The starting design is a 114-residue nanobody that sits against the strands and neighbouring loops of an EndoU domain-containing protein from Enterobacterales. The structures and binding effects described here all come from computation, with nothing measured in a lab.

Target sequence: MLLTSKSPHPSQVWSTDKVVHAVGDIATAPDTQWFAQTGTGGVYTSKGKPANWVSYETRDGVRTRVVYQPATGKIVIAFPDNGPMPSSYKNIK

Starting nanobody: QVQLVETGGGLVQPGGSLRLSCTASGFTFSSSVMTWYRQAPGKQRELVAVINNSGSSTNYTDSVRGRFTISRDNTKNMVYLQMNSLKPEDTAVYYCNVDDSDSWGQGTQVTVSS

Backbone model:
């Protein structure tokens, strides 16, 4: 599920096409830094549920939070986010 | 254990306003991304709004943008949805959620009807 941010200044807001392209690039780039949103870095949590991985990456000046589920290959949610990453997210090695 | 309690729903006329509240416990609220979803009868649950952990970034589905405002109070472990200019199409059970978890509360019914 993808959300876009809108403002009265079009140069500050990505189009839906740009958000989809940026998320696809982030999800497939080999240098994307992933963090464990759930679990400790595996594909599944200790309770056997698909784990969520999160990335904060910038493309074309827009920092985007992308939540990816490696067990299913799906993007769970993605949206522009310039706020600090939660300190509870652990690096994936 | 994650607990989510939604309140503030009701019956309102088209054009009216409601403010939904979500009380959250069982996790570190100030470190979590919070979302509102809604589900109308016979439809899949759909994303409505999202707010990051600090409240500095918000996003909305297109059908509610400009009418709904998500906010949070990390001192009270609360997330809110201010709903203005309500339409019959907004009729649904509204749910809050944390970090896209599988934990759901009972939701709160919003009915927009003349």
């Amino acid at each position: 599920m993808l959300l876009t941010s809108k403002s009265p200044h079009p140069s500050q807001v990505w189009s839906t096409d740009k958000v989809v392209h940026a998320v696809g690039d982030i999800a497939t780039a080999p240098d994307t830094q992933w963090f464990a949103q759930t679990g400790t870095g595996g594909v599944y949590t200790s309770k056997g549920k698909p784990a969520n991985w999160v990335s904060y990456e910038t493309r074309d000046g827009v920092r985007t939070r992308v939540v990816y589920q490696p067990a299913t290959g799906k993007i769970v949610i993605a949206f522009p986010d310039n706020g600090p990453m939660p300190s509870s997210y652990k690096n994936i090695k | 254990q994650v607990q989510l309690v939604e309140t503030g729903g009701g019956l309102v006329q088209p054009g009216g306003s409601l403010r939904l509240s979500c009380t959250a416990s069982g996790f570190t609220f100030s470190s979590s991304v919070m979302t509102w979803y809604r589900q109308a009868p016979g439809k899949q649950r759909e994303l409505v709004a999202v707010i990051n952990n600090s409240g500095s970034s918000t996003n909305y589905t297109d059908s509610v943008r400009g009418r709904f405002t998500i906010s949070r109070d990390n001192t009270k472990n609360m997330v809110y949805l201010q709903m203005n200019s309500l339409k019959p199409e907004d009729t649904a059970v509204y749910y809050c959620n944390v970090d896209d978890s599988d934990s759901w509360g009972q939701g709160t019914q919003v009915t927009v009807s003349s």

Numbering runs sequentially along each chain, with no antibody scheme applied. In CDR1, the binder's V33 rests on target R65 and F79. From CDR2, V50 lies against target I77 and F79, N52 against F79 and D81, N53 against P86, and N59 against L3 and F79. Binder N52 also hydrogen-bonds to target D81, and binder S57 to the backbone of target P80. From CDR3, D99 meets target Q37, D100 meets V76, and D102 forms a salt bridge with K49. Each mutant is built on the current lead, initially this design, and compared with it.

Predicted binding after N52→L in CDR2 is worse than that of the current lead. The asparagine lies against target F79 and hydrogen-bonds to D81, whereas the leucine mutant has no reliable pose. Leucine is similar in size but cannot donate that bond, which may be the problem beside a carboxylate.

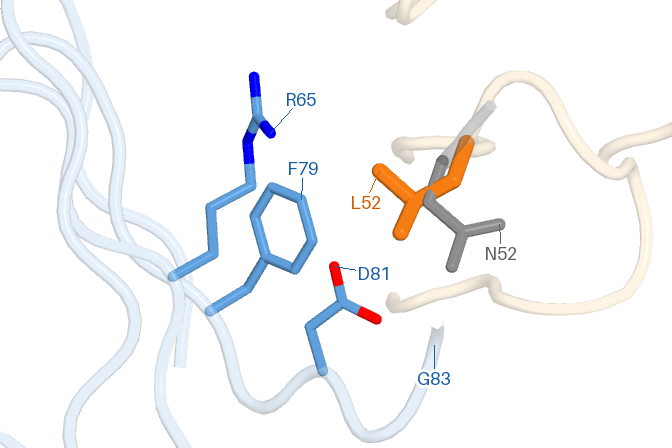
Binder substitution N52→L near target R65, F79 and D81, with the old side chain in gray, the new one in orange and target residues in blue. Here and below, any dashes link polar atoms that lie close in one sampled model; the discussion ignores those that don't recur across predictions.

The V50→L mutant is predicted to bind about as strongly as the current lead. The pose shifts, but this CDR2 leucine covers target I77 and F79 just as valine does. The hydrophobic patch seems to accept the extra carbon without rewarding it, and valine stays.

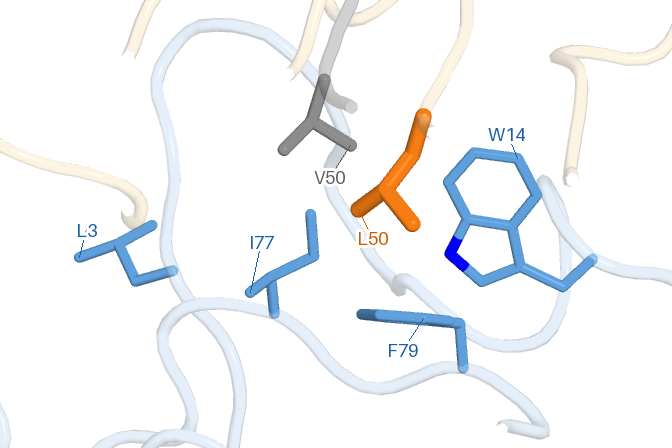
V50→L with target L3, W14, I77 and F79.

Modelled binding with V33→I holds. In CDR1, isoleucine keeps the contact with target R65 and gives up the one with F79, while binder D99 gains a backbone hydrogen bond to target Q37. The loss and gain may roughly cancel, and the substitution is not kept.

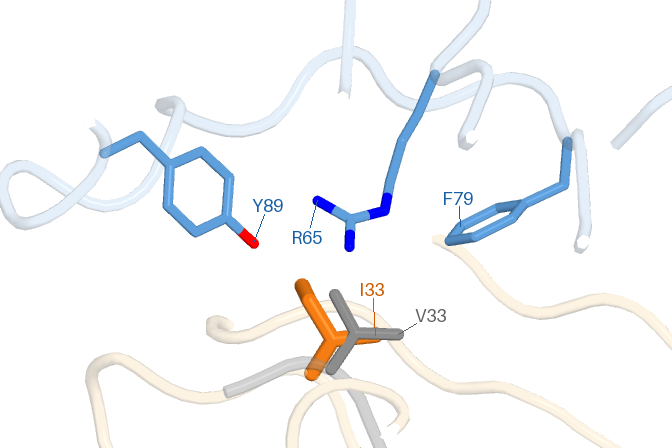
V33→I with target R65, F79 and Y89.

Per the model, S31→V probably does little to affinity. This CDR1 serine only grazes target P86 and S88, and valine only grazes P86. The pose moves, and the binder loses both N53's contact with target P86 and D102's salt bridge to target K49, which suggests neither is essential here. The lead is unchanged.

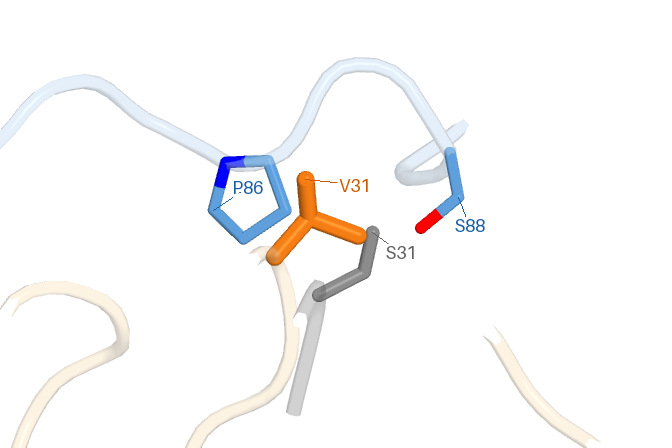
S31→V with target P86 and S88.

The predicted grip of the N53→D + D99→L mutant loosens. In the lead, N53 in CDR2 rests on target P86 and D99 in CDR3 on target Q37, but the mutant cannot be placed with confidence. One substitution adds a charge beside a proline and the other removes one beside a polar amide. Since they come together, neither can be singled out.

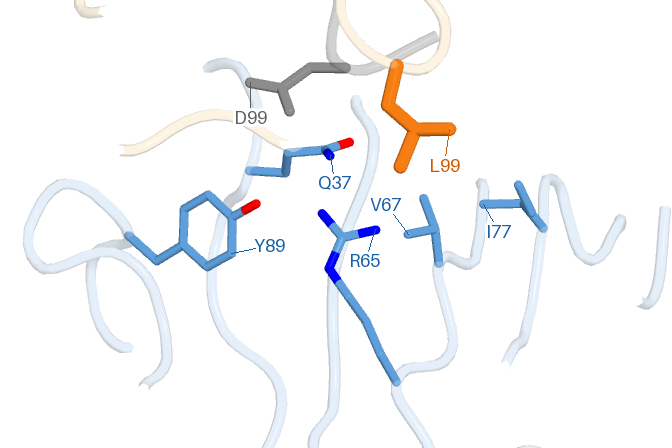
D99→L, with the mutant laid onto the earlier design's pose, near target Q37, R65 and I77.

If S57→L is made, the binder is expected to bind worse. This CDR2 serine hydrogen-bonds to the backbone of target P80 and sits against D81, and with leucine no dependable pose emerges. A bulkier side chain with no polar group plausibly fits poorly against exposed backbone and an acid.

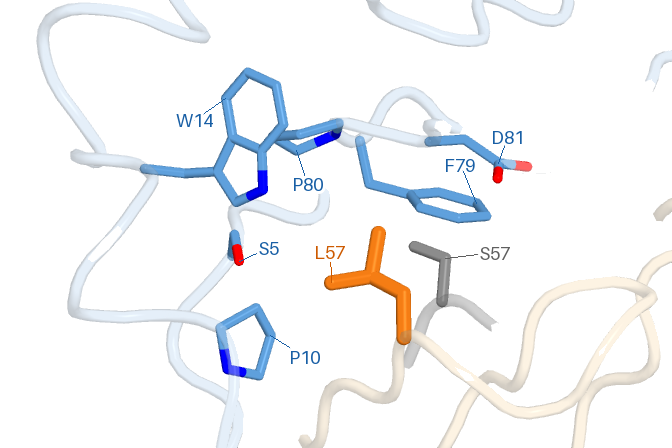
S57→L with target F79, P80 and D81.

Computed binding after D102→W is on par with that of the current lead. CDR3 trades its salt bridge to target K49 for a tryptophan that just brushes Q69, and in the shifted pose binder N53 leaves target P86. Again the salt bridge looks dispensable, perhaps because exposed ion pairs compete with water. The ring offers no clear gain, so aspartate stays.

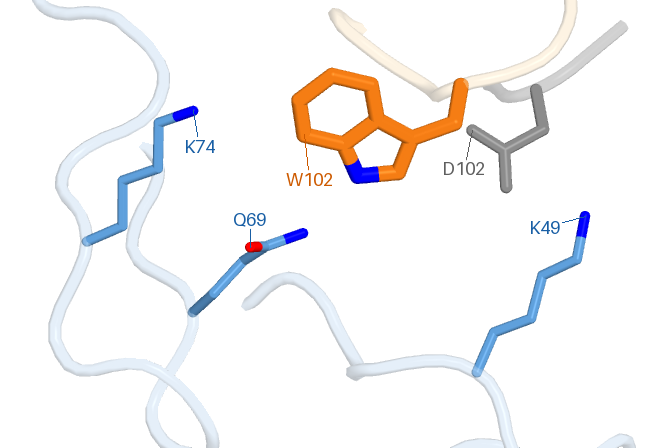
D102→W with target K49, Q69 and K74.

The S57→D mutant is predicted to bind more strongly than the current lead, and takes its place. The pose shifts, and the hydrogen bond from position 57 moves from the backbone of target P80 to that of N82. A carboxylate is a good acceptor for a backbone NH, which may help. It also sits against the like charge of target D81, though, so the contacts explain the gain only in part.

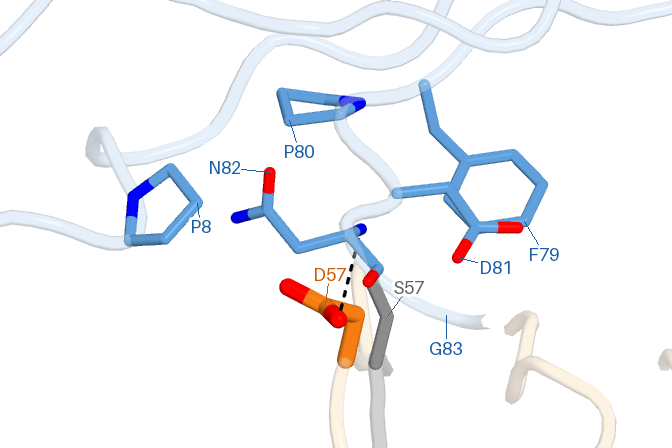
S57→D with target P80, D81, N82 and G83.

Predicted binding with D99→P worsens sharply. The aspartate lies against target Q37, while the proline mutant yields no trustworthy pose. Proline removes the backbone NH and restricts the chain's angles, so it may distort this short CDR3.

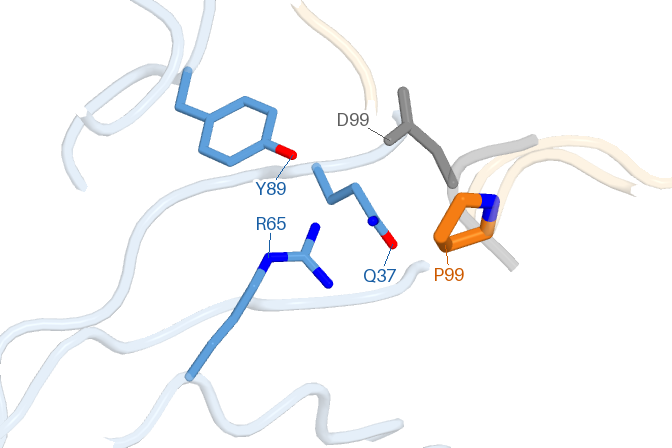
D99→P, with the mutant laid onto the earlier design's pose, near target Q37, R65 and Y89.

Per the model, D100→E probably boosts affinity by a large margin, and this mutant becomes the current lead. The CDR3 aspartate only rests on target V76 and I77. Glutamate keeps those contacts and adds V67, a salt bridge to target R65, a hydrogen bond to Q37 and a backbone hydrogen bond with the target's N52. Binder D57 also settles against target P80. The charge is unchanged, so reach is the likely explanation: an extra methylene lets the side chain lie along hydrophobic strand residues and still deliver its carboxylate to polar partners.

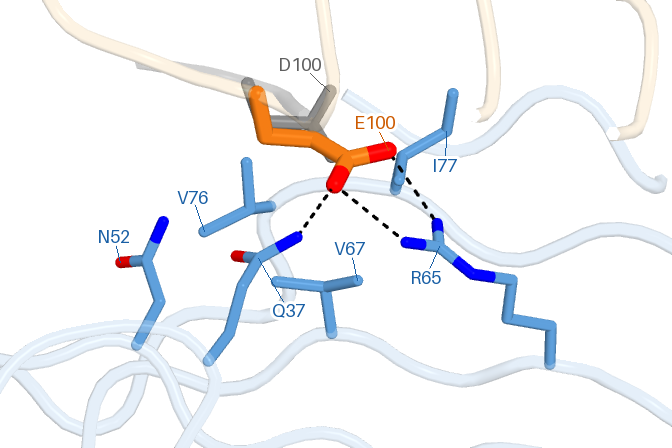
D100→E with target Q37, N52, R65, V67, V76 and I77.

The modelled grip of the S54→N + S56→I mutant tightens, and both CDR2 substitutions carry forward. Position 54 goes from no steady contact to a light touch on target G83 and P84. Position 56 loses its light touch on G83, and binder D57 comes off target P80. These small changes do not account for the gain, and neither substitution can claim it alone.

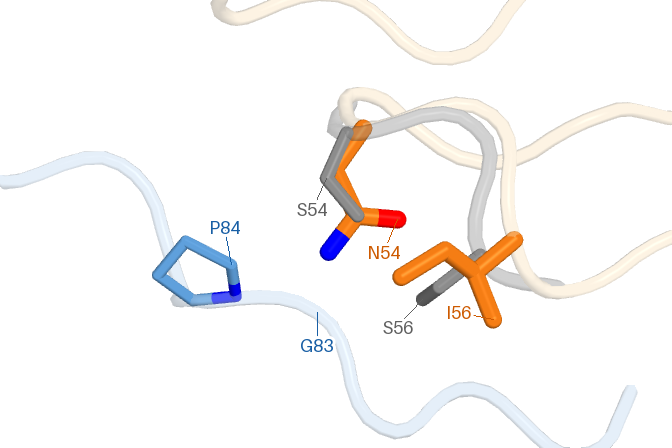
S54→N + S56→I with target G83 and P84.

If D57→S is made, restoring the starting residue, the binder is expected to bind far worse. Serine still sits against target D81 and hydrogen-bonds to the backbone of N82, and it even removes the like-charge pairing. The contacts therefore do not explain the drop, but the reversion does show that the predicted preference for aspartate persists in this background.

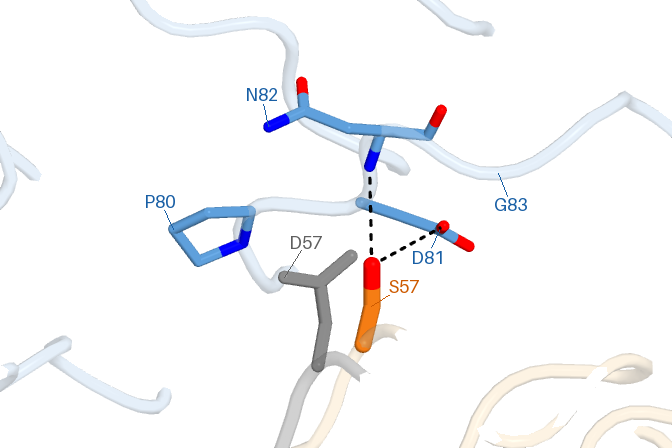
D57→S with target P80, D81, N82 and G83.

Predicted binding after N53→L is worse than that of the current lead. By now this CDR2 asparagine hydrogen-bonds to the backbone of target P84, and leucine instead nestles against P84 and P86. Its neighbours follow: binder N52 picks up target G83 and a bond to the P84 backbone, and binder N54 presses on P84. Meanwhile binder V33 and N52 lose target F79, and binder V50 loses target I77. The loop contacts seem a poor exchange for those on the hydrophobic strand.

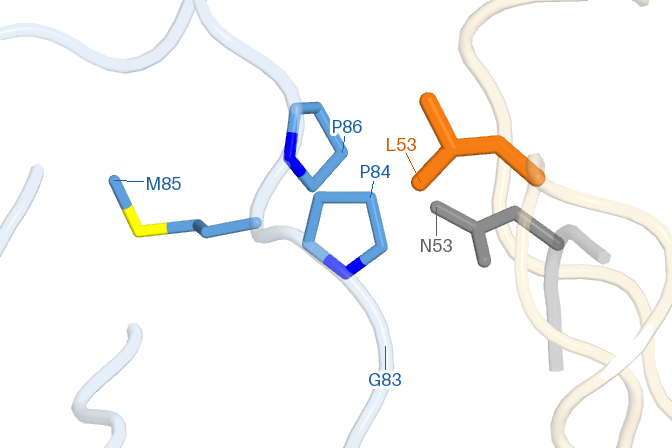
N53→L with target G83, P84, M85 and P86.

The V50→I mutant is computed to bind about as strongly as the current lead. Valine here touches target L3, I77 and F79, and isoleucine keeps I77 and F79 without L3. As with leucine, a slightly larger aliphatic side chain appears to be tolerated but adds little, so valine remains.

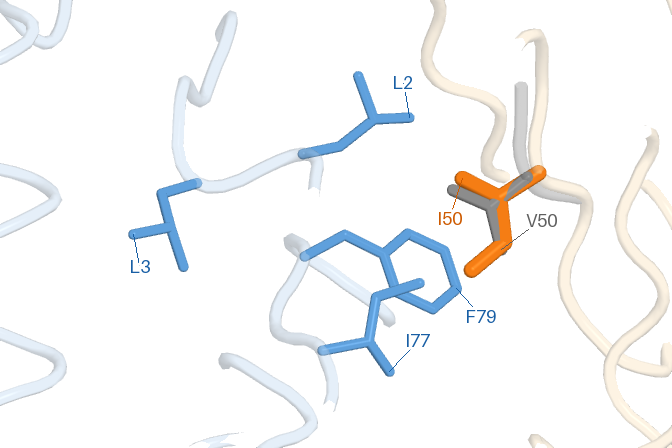
V50→I with target L2, L3, I77 and F79.

Modelled binding with D99→P, now in the E100 background, worsens greatly. The lead's D99 makes a backbone hydrogen bond to target Q37, whereas proline has no steady target contact. The pose shifts and binder E100 loses target V76. This fits the idea that the backbone at 99 helps position CDR3.

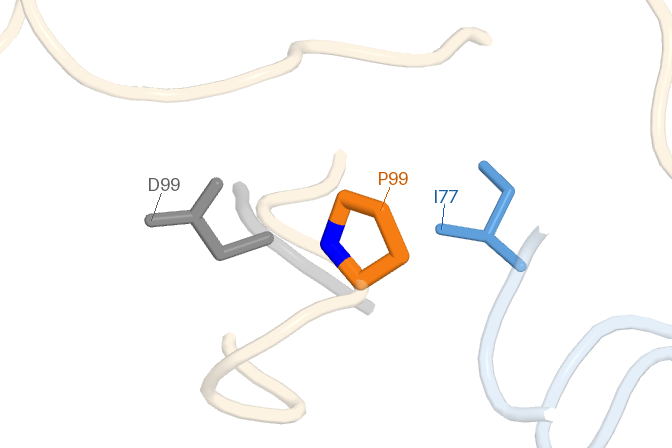
D99→P, with the old binder laid onto the new pose, near target I77.

Per the model, D57→R probably lowers affinity a great deal. An arginine beside target D81 looks attractive on paper, but it merely leans on D81 without forming a salt bridge, and the hydrogen bond to the N82 backbone disappears. Length and hydrogen-bonding geometry may matter more here than the nearest charge.

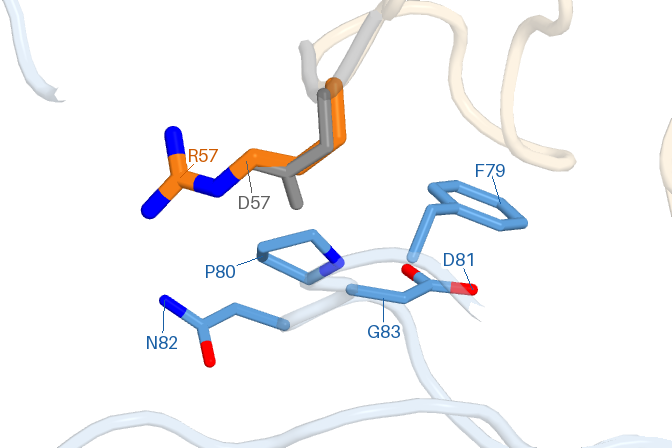
D57→R with target P80, D81, N82 and G83.

The best design overall carries S54→N + S56→I + S57→D + D100→E. It is predicted to bind far better than the start, with moderate confidence in the modelled interface.

Final nanobody: QVQLVETGGGLVQPGGSLRLSCTASGFTFSSSVMTWYRQAPGKQRELVAVINNNGIDTNYTDSVRGRFTISRDNTKNMVYLQMNSLKPEDTAVYYCNVDESDSWGQGTQVTVSS

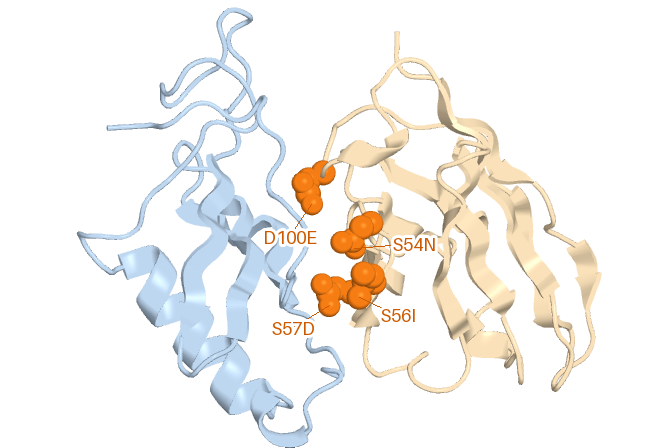
The whole final complex, with the target in pale blue, the binder in pale orange and side chains that differ from the start as orange spheres.

The predictions favor a binder that keeps the target's hydrophobic strand residues I77 and F79 covered. Modest aliphatic side chains at binder 33 and 50 do this, and slightly larger ones bring no gain. The framework extends the footprint: binder L47 lies on target M1, L3 and I77, and the binder's N59 and its own R65 hydrogen-bond to target T4.

Around that patch, they favor polar residues of the right length. Glutamate at binder 100 reaches target R65 and Q37 while lying across V67, V76 and I77. Along the target's D81–P84 loop, asparagine is preferred to leucine at binder 52 and 53, and aspartate to serine, leucine or arginine at 57. Binder N54 and I56 are supported only as a pair, while 31 and 102 tolerate the substitutions tried. The things to avoid are proline at 99, bulk at 57, and extra contact with the target's proline-rich loop at the expense of I77 and F79.